Substitutions in a nanobody designed against HPr

The target is the phosphocarrier protein HPr from Streptosporangiales.

Target sequence: MAERKVTVESEVGLHARPAATFVQTATKAPMDVTVVKMGSGGTPVNAKSILSVLALDVRHGDTIIISAEGDGADSVLDQLAAIASAS

Starting nanobody, numbered sequentially along the chain: QVQLQESGGGLVQAGGSLRLSCTTSGFVFSLKMLSWFRQAPGEEREFVGAILRLEPLGDYADSVKGRFTISRDNAKNTFYLQMNSLKTEDTAVYYCAAAYTLRLDPTLPSKYDYWGQGTQVTVSS

Predicted starting complex, target first:
């Protein structure tokens, strides 16, 4: 399992267009991808679900952990990390 | 109080299309999620898809992605399920549902506050 710990730099957090771009990128991945907000105590959610990602309520400055397994996981996680950390 | 009522179910040939409607009434301003579920005989209720009431964002079950689309007409307090390329395994009673809050894992029936009574869709080969 590969993971990335990412601080969200978007002013709107992981909402609106950044969230849509994040989920679109995750949906193109051939493996399952999960995301959780650090400090939430919650269960990781499906990164391919726009409603689940929005429900995490990830705000500017929050940290998320994104995870995936298998061939190409590191590439997918790098792309998702870049989207989440973009301002 | 919110009431939901499905309509538009019926018999359709495989490969065909059908559009279901869910009319919402009552105190609908605070609804946030709008969804469709289905239940085949002997099966548990299965998530079909959900969207936000105010934004064109939503999720679909893998079995229906690319074939089914949820839309809404908030002026009519109605949302729809457009079903294309229908298969016999799509045969089920279809239920609409709505929720006041956006919650983790929208695929769970327990996340929804209001339900319709269901409309039968039968896909013949």
């Amino acid at each position: 399992m590969a993971e990335r710990k990412v601080t969200v730099e978007s002013e709107v957090g992981l909402h609106a267009r950044p969230a849509a771009t994040f989920v679109q990128t995750a949906t193109k991945a051939p493996m399952d991808v999960t995301v959780v907000k650090m400090g939430s105590g919650g269960t990781p959610v499906n990164a391919k679900s726009i409603l689940s990602v929005l429900a995490l309520d990830v705000r500017h400055g929050d940290t998320i952990i994104i995870s995936a397994e298998g061939d190409g996981a590191d590439s997918v996680l790098d792309q998702l990390a870049a989207i989440a950390s973009a301002s | 109080q919110v009431q939901l009522q499905e309509s538009g179910g019926g018999l359709v040939q495989a490969g065909g299309s059908l559009r279901l409607s869910c009319t919402t009434s009552g105190f609908v301003f605070s609804l946030k999620m709008l969804s469709w579920f289905r239940q085949a005989p002997g099966e548990e209720r299965e998530f079909v898809g959900a969207i936000l009431r105010l934004e064109p964002l939503g999720d679909y079950a893998d079995s229906v992605k690319g074939r089914f689309t949820i839309s809404r007409d908030n002026a009519k307090n109605t949302f729809y399920l457009q079903m294309n390329s229908l298969k016999t395994e799509d045969t089920a009673v279809y239920y609409c549902a709505a929720a006041y809050t956006l919650r983790l894992d929208p695929t769970l029936p327990s996340k929804y506050d209001y339900w319709g009574q269901g409309t039968q869709v039968t896909v013949s080969s």

All structures and binding effects described here are predicted by computation rather than measured.

The first trial makes the substitution A50K in the binder's CDR2, and predicted binding is worse than for the starting design. The alanine only grazes target L51, and with lysine the binder cannot be placed on the target with confidence. A long, charged side chain is probably hard to accommodate beside that nonpolar leucine, and the alanine stays.

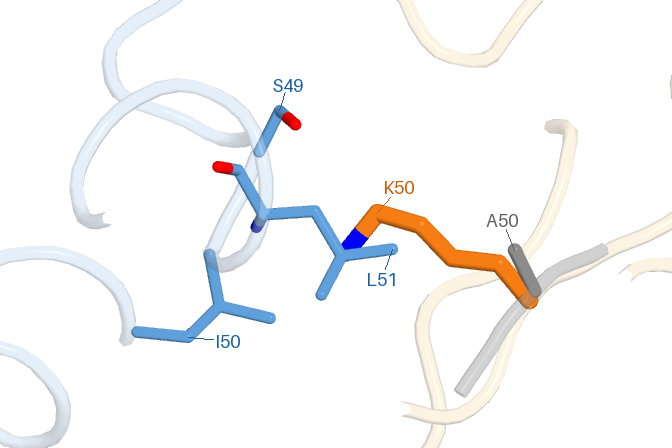
A50K laid onto the earlier pose, with the old side chain gray, the new one orange, and target S49, I50 and L51 blue. Throughout, dashed lines are the polar contacts of just the one model drawn; the text counts only contacts that most of the models share.

The binder is next changed by A50T. What follows for predicted binding is a large impairment. Again no reliable pose replaces the one in which alanine brushes target L51. Threonine is smaller than lysine yet fares worse, so length alone is not the explanation. Its branch close to the backbone may be awkward in a confined space.

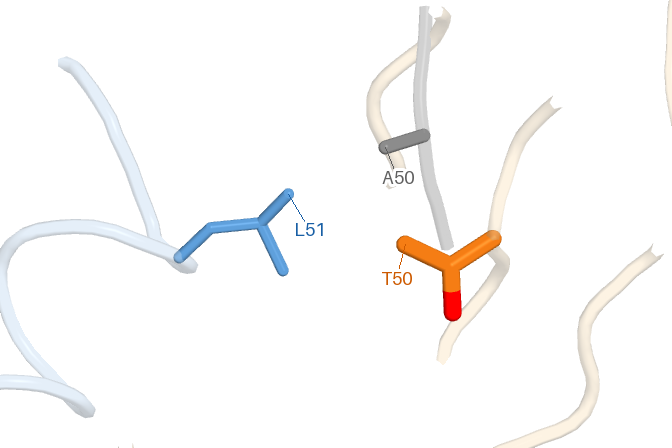
A50T beside target L51.

After L102F, in CDR3, the binder is expected to bind more loosely. The leucine rests against target L51, L54 and A55, a nonpolar patch on a helix, while the phenylalanine variant has no dependable pose. Both side chains are hydrophobic, which suggests that the broad, rigid ring is a poorer match in shape.

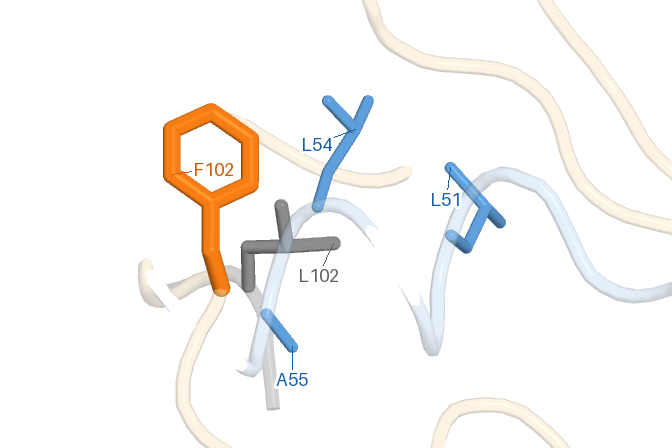
L102F overlaid on the earlier pose, with target L51, L54 and A55.

The prediction for L102I classes it as affinity-reducing. The binding geometry becomes uncertain, so leucine's contacts with target L51, L54 and A55 cannot be traced in the variant. Isoleucine has the same volume but branches one carbon nearer the backbone. As with phenylalanine, shape seems to matter beyond hydrophobicity, and binder L102 is retained.

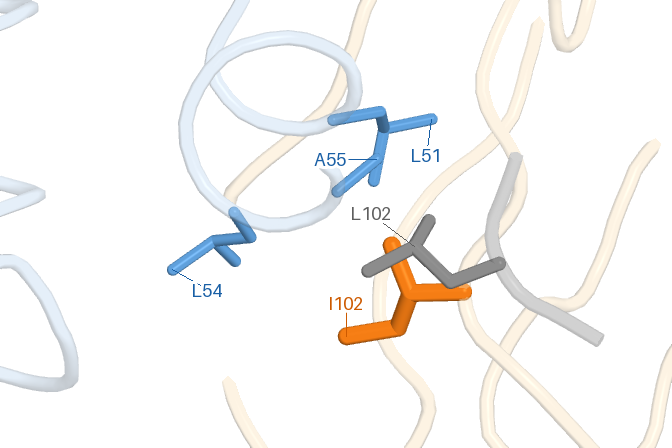
L102I with target L51, L54 and A55.

Compared with the best design so far, still the starting one, D59Y in CDR2 is predicted to be far worse. The aspartate hydrogen-bonds to target S49 and to the backbone of I50 and L51, and also lies against S49 and L51. A carboxylate suits the exposed backbone NH groups at the start of a helix. Tyrosine, which yields no trustworthy pose, probably cannot reproduce this compact arrangement.

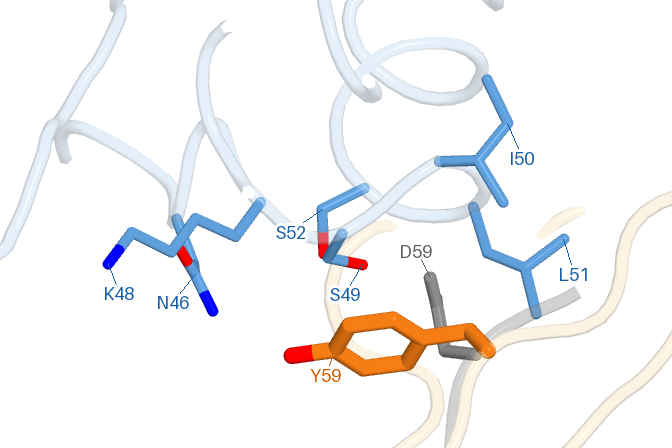
D59Y overlaid on the earlier pose, with target N46 and K48 through S52.

The binder's CDR2 is changed by L52V, and the computed result is impaired binding. Binder L52 sits against target L51, whereas the valine variant cannot be positioned reliably. Valine is one carbon shorter and branches earlier, so it may fail to reach the target leucine.

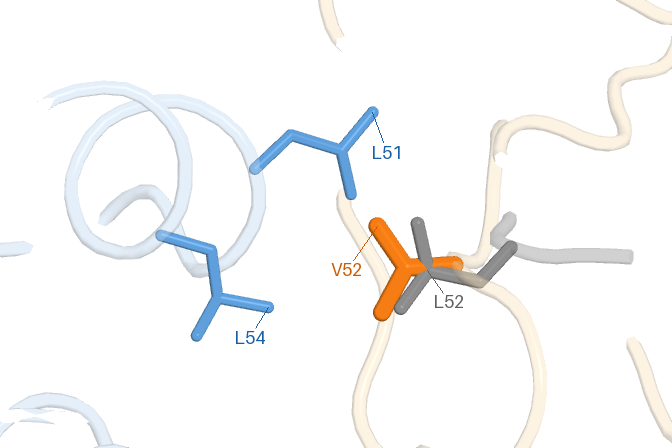
L52V near target L51 and L54.

After L57D, also in CDR2, the binder is predicted to bind much more loosely. The leucine covers target I50, and with aspartate no convincing complex emerges. Putting a charge against isoleucine would mean shedding water with no polar partner in return, a plausible reason for the loss. The starting design remains the best so far.

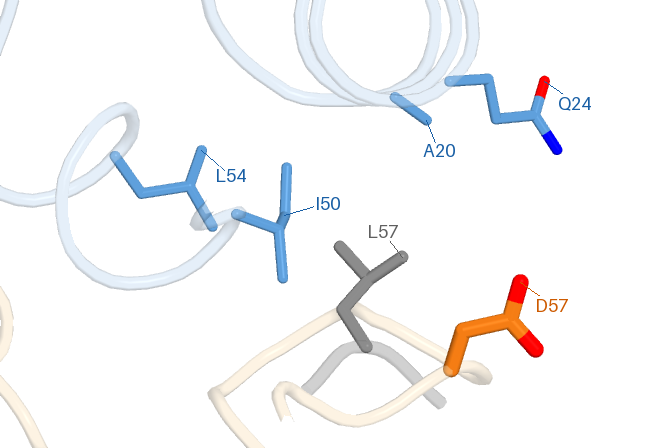
L57D overlaid on the earlier pose, with target A20, Q24, I50 and L54.

R103L, in CDR3, is computed to be strongly affinity-enhancing. The arginine just brushes target A55, and the leucine makes similarly light contact with target L51, S52 and A55. These touches hardly explain so large a gain. However, neighbouring binder L104, already against target A55 and L56, now also meets V45 and forms a hydrogen bond from its backbone to target S52. Replacing the charged side chain may therefore help the loop settle on the helix. R103L is carried forward.

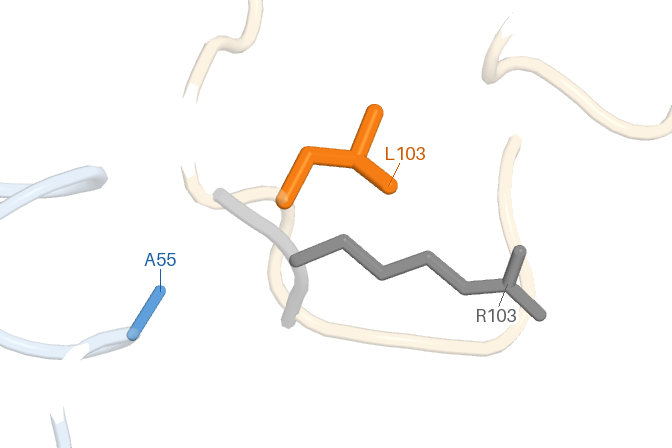
R103L beside target A55.

Against this new best design so far, the pair E55L and L104G is predicted to be far worse. Binder E55, in CDR2, has no persistent target contact, while L104 engages target V45, S52, A55 and L56. The double variant has no well-defined pose. Glycine removes a packing side chain and loosens the backbone, making it the likelier cause, although the trial does not separate the two substitutions.

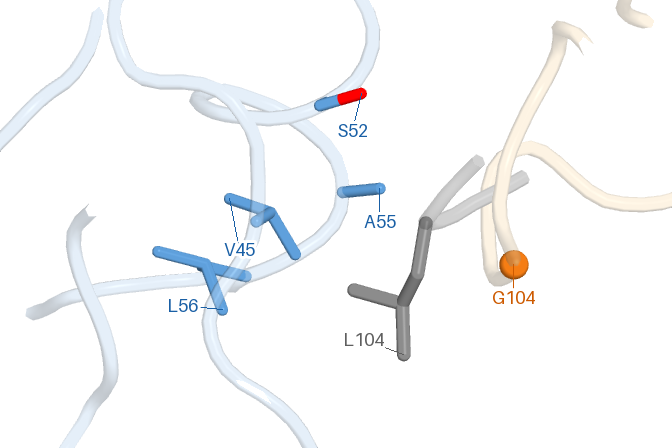
L104G overlaid on the earlier pose, with target V45, S52, A55 and L56.

The binder is changed by M33L in CDR1. What follows is an enhancement of predicted binding. Methionine only skims target L51, but leucine packs against it, joining the other binder side chains gathered around that residue. Its branched, less flexible shape appears to fill this space better. M33L is kept alongside R103L.

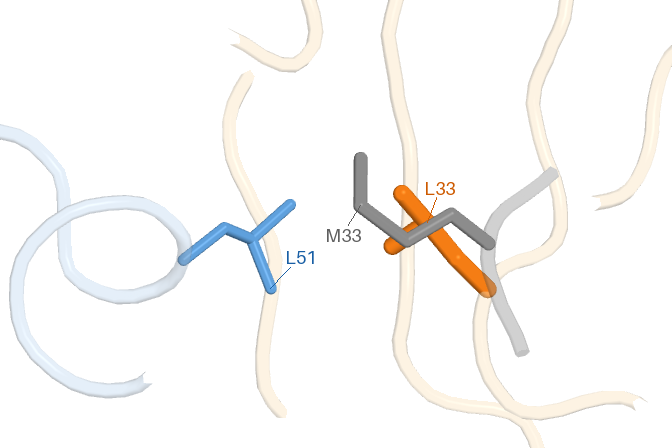
M33L beside target L51.

After L104N, the binder is expected to hold the target more loosely. Asparagine keeps the contact with target V45 and the backbone hydrogen bond to S52, but gives up A55 and L56. Elsewhere, binder L57 loses its packing against target I50. A polar amide seems a poor partner for this nonpolar patch, and the loss in CDR2 suggests that the binder shifts as a whole.

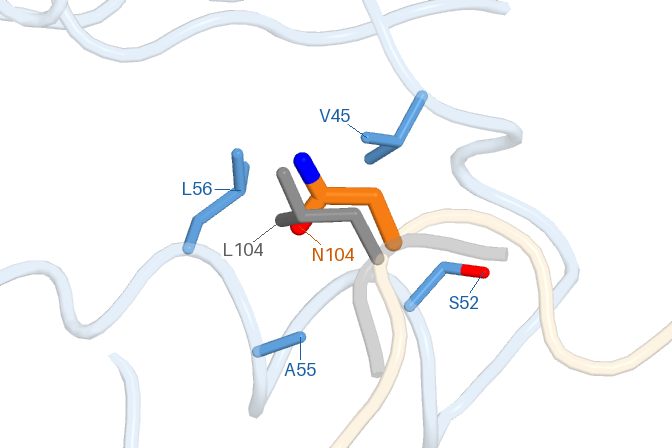
L104N with target V45, S52, A55 and L56.

Together, L52M and Y100T rate as affinity-enhancing in the prediction. Methionine at binder position 52 lies against target L51, as leucine did, and neither tyrosine nor threonine at CDR3 position 100 makes a lasting target contact. The contacts thus leave the gain unexplained. Methionine might adapt more closely to the surface, or threonine might influence the loop, but neither can be credited alone. Both enter the best design so far.

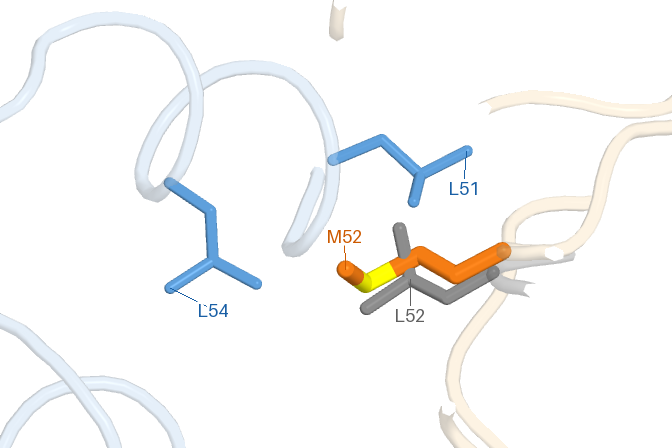
L52M near target L51 and L54.

Relative to that design, A50W combined with D59Y is computed to be far worse. The alanine's light touch on target L51 and the aspartate's hydrogen bonds to target S49, I50 and L51 give way to an uncertain pose. D59Y was already very damaging alone in the starting design. Tryptophan may add crowding, but its share is unknown.

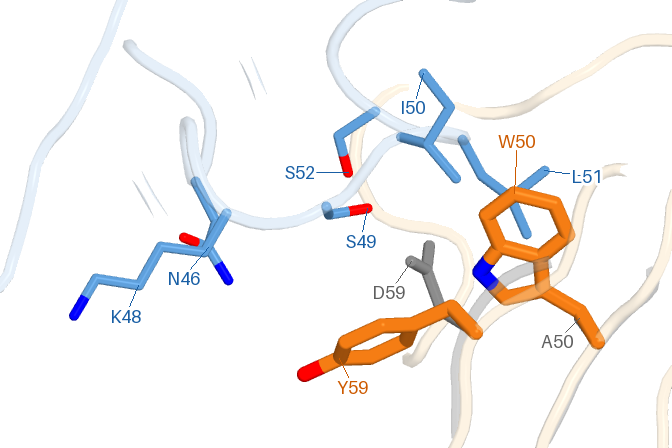
A50W and D59Y overlaid on the earlier pose, with target N46 and K48 through S52.

The binder is changed by L103G, and modelled binding is greatly impaired. Leucine lightly touches target L51, S52 and A55, and glycine still grazes L51 and A55. That difference is too small to account readily for the outcome. Glycine's backbone freedom may instead unsettle the stretch of CDR3 that presents L102 and L104 to the target.

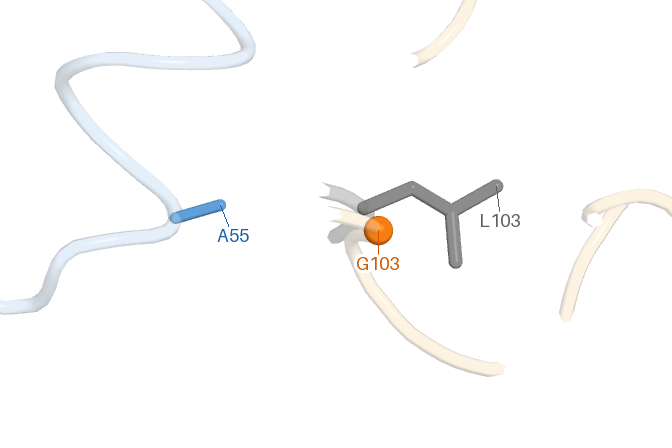
L103G beside target A55.

After L104V, the binder is predicted to bind far more weakly. Valine preserves the backbone hydrogen bond to target S52 and the packing against A55, but loses V45 and L56. Although nonpolar, it is apparently too short to span the patch that leucine covers.

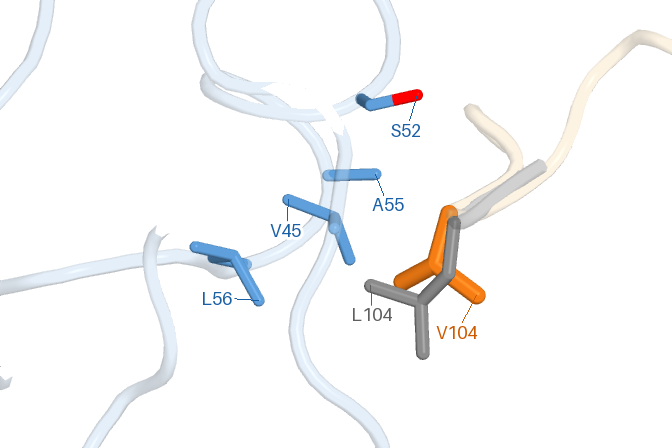
L104V with target V45, S52, A55 and L56.

The computed effect of L104T is to reduce affinity. Threonine retains target V45 and A55, along with the backbone hydrogen bond to S52, and loses L56. It suffers less than the similarly shaped valine despite being more polar, so hydrophobicity alone does not order these variants. Keeping the V45 contact, as asparagine also does, may soften the loss.

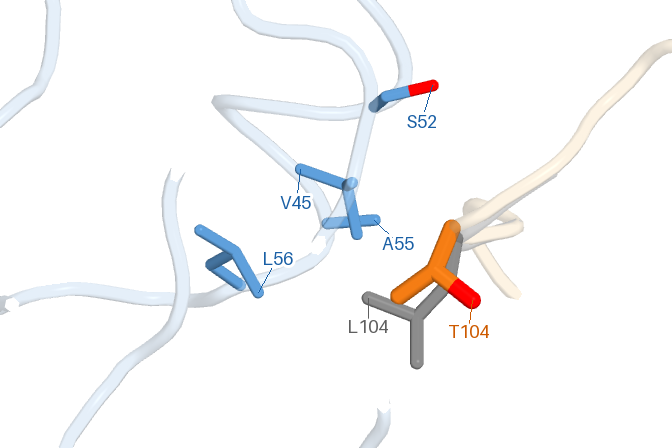
L104T with target V45, S52, A55 and L56.

Set against the best design so far, G58S with L104I is predicted to be far worse. Serine at CDR2 position 58 brushes target I50 and L51 just as glycine does, and isoleucine keeps leucine's contacts with target V45, S52, A55 and L56. The visible loss lies elsewhere, as binder P106 no longer rests on target L51. Either serine's constraint on the backbone or isoleucine's earlier branch could disturb the fit, and the trial cannot tell them apart.

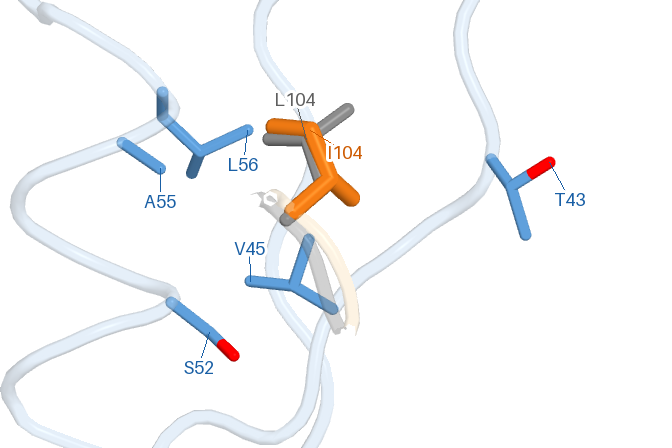
L104I with target T43, V45, S52, A55 and L56.

The binder is changed by L103Q. What follows for predicted binding is impairment. Glutamine makes the same glancing contacts with target L51, S52 and A55 as leucine, so these offer no explanation. Since arginine and glycine also fare worse than leucine, the position seems to prefer a substantial nonpolar side chain, perhaps to support the loop.

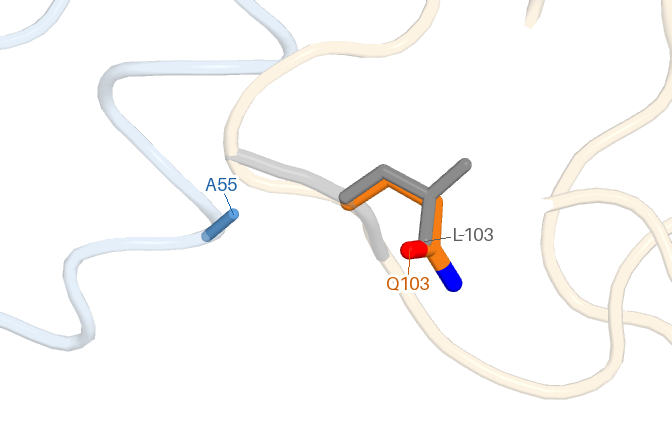
L103Q beside target A55.

The best design overall carries M33L, L52M, Y100T and R103L. It is predicted to bind far better than the starting design, and its interface is modelled with confidence.

Final sequence: QVQLQESGGGLVQAGGSLRLSCTTSGFVFSLKLLSWFRQAPGEEREFVGAIMRLEPLGDYADSVKGRFTISRDNAKNTFYLQMNSLKTEDTAVYYCAAATTLLLDPTLPSKYDYWGQGTQVTVSS

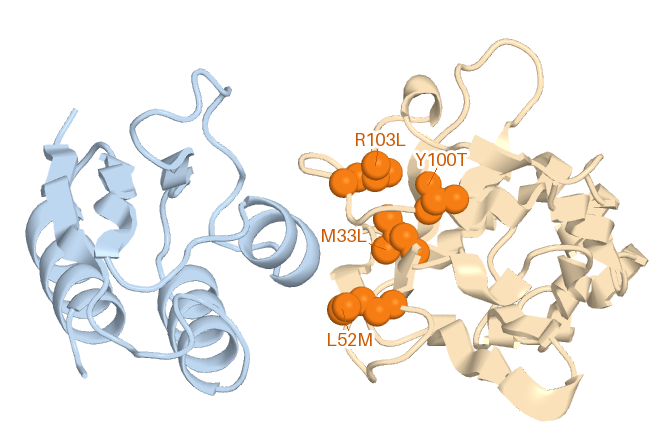
The whole final complex, with the target pale blue, the binder pale orange, and the side chains that differ from the start as orange spheres.

The predictions favor a binder that covers the target's nonpolar helical surface from I50 to L56 and anchors itself at the start of that stretch. Target L51 is the centre, surrounded by binder L33, M52 and P106. Binder L57 covers target I50, and binder L102 covers target L54 and A55. Binder L104 spans target V45, A55 and L56 while its backbone hydrogen-bonds to target S52. The polar anchor is binder D59, whose small acidic side chain suits target S49 and the backbone of I50 and L51.

On the binder, the favored side chains are leucine at 33, 57, 102 and 104, aspartate at 59, and a small alanine at 50. Position 52 appears to need a nonpolar residue longer than valine, with methionine supported only in company with T100. Leucine is also favored at 103, even though its direct contacts are light. The predictions argue against charge at 57 or 103, larger residues at 50, tyrosine at 59, and glycine at 103. They also disfavor shorter or polar residues at 104, and phenylalanine or isoleucine at 102, where a nonpolar side chain seems to need a matching length and shape as well.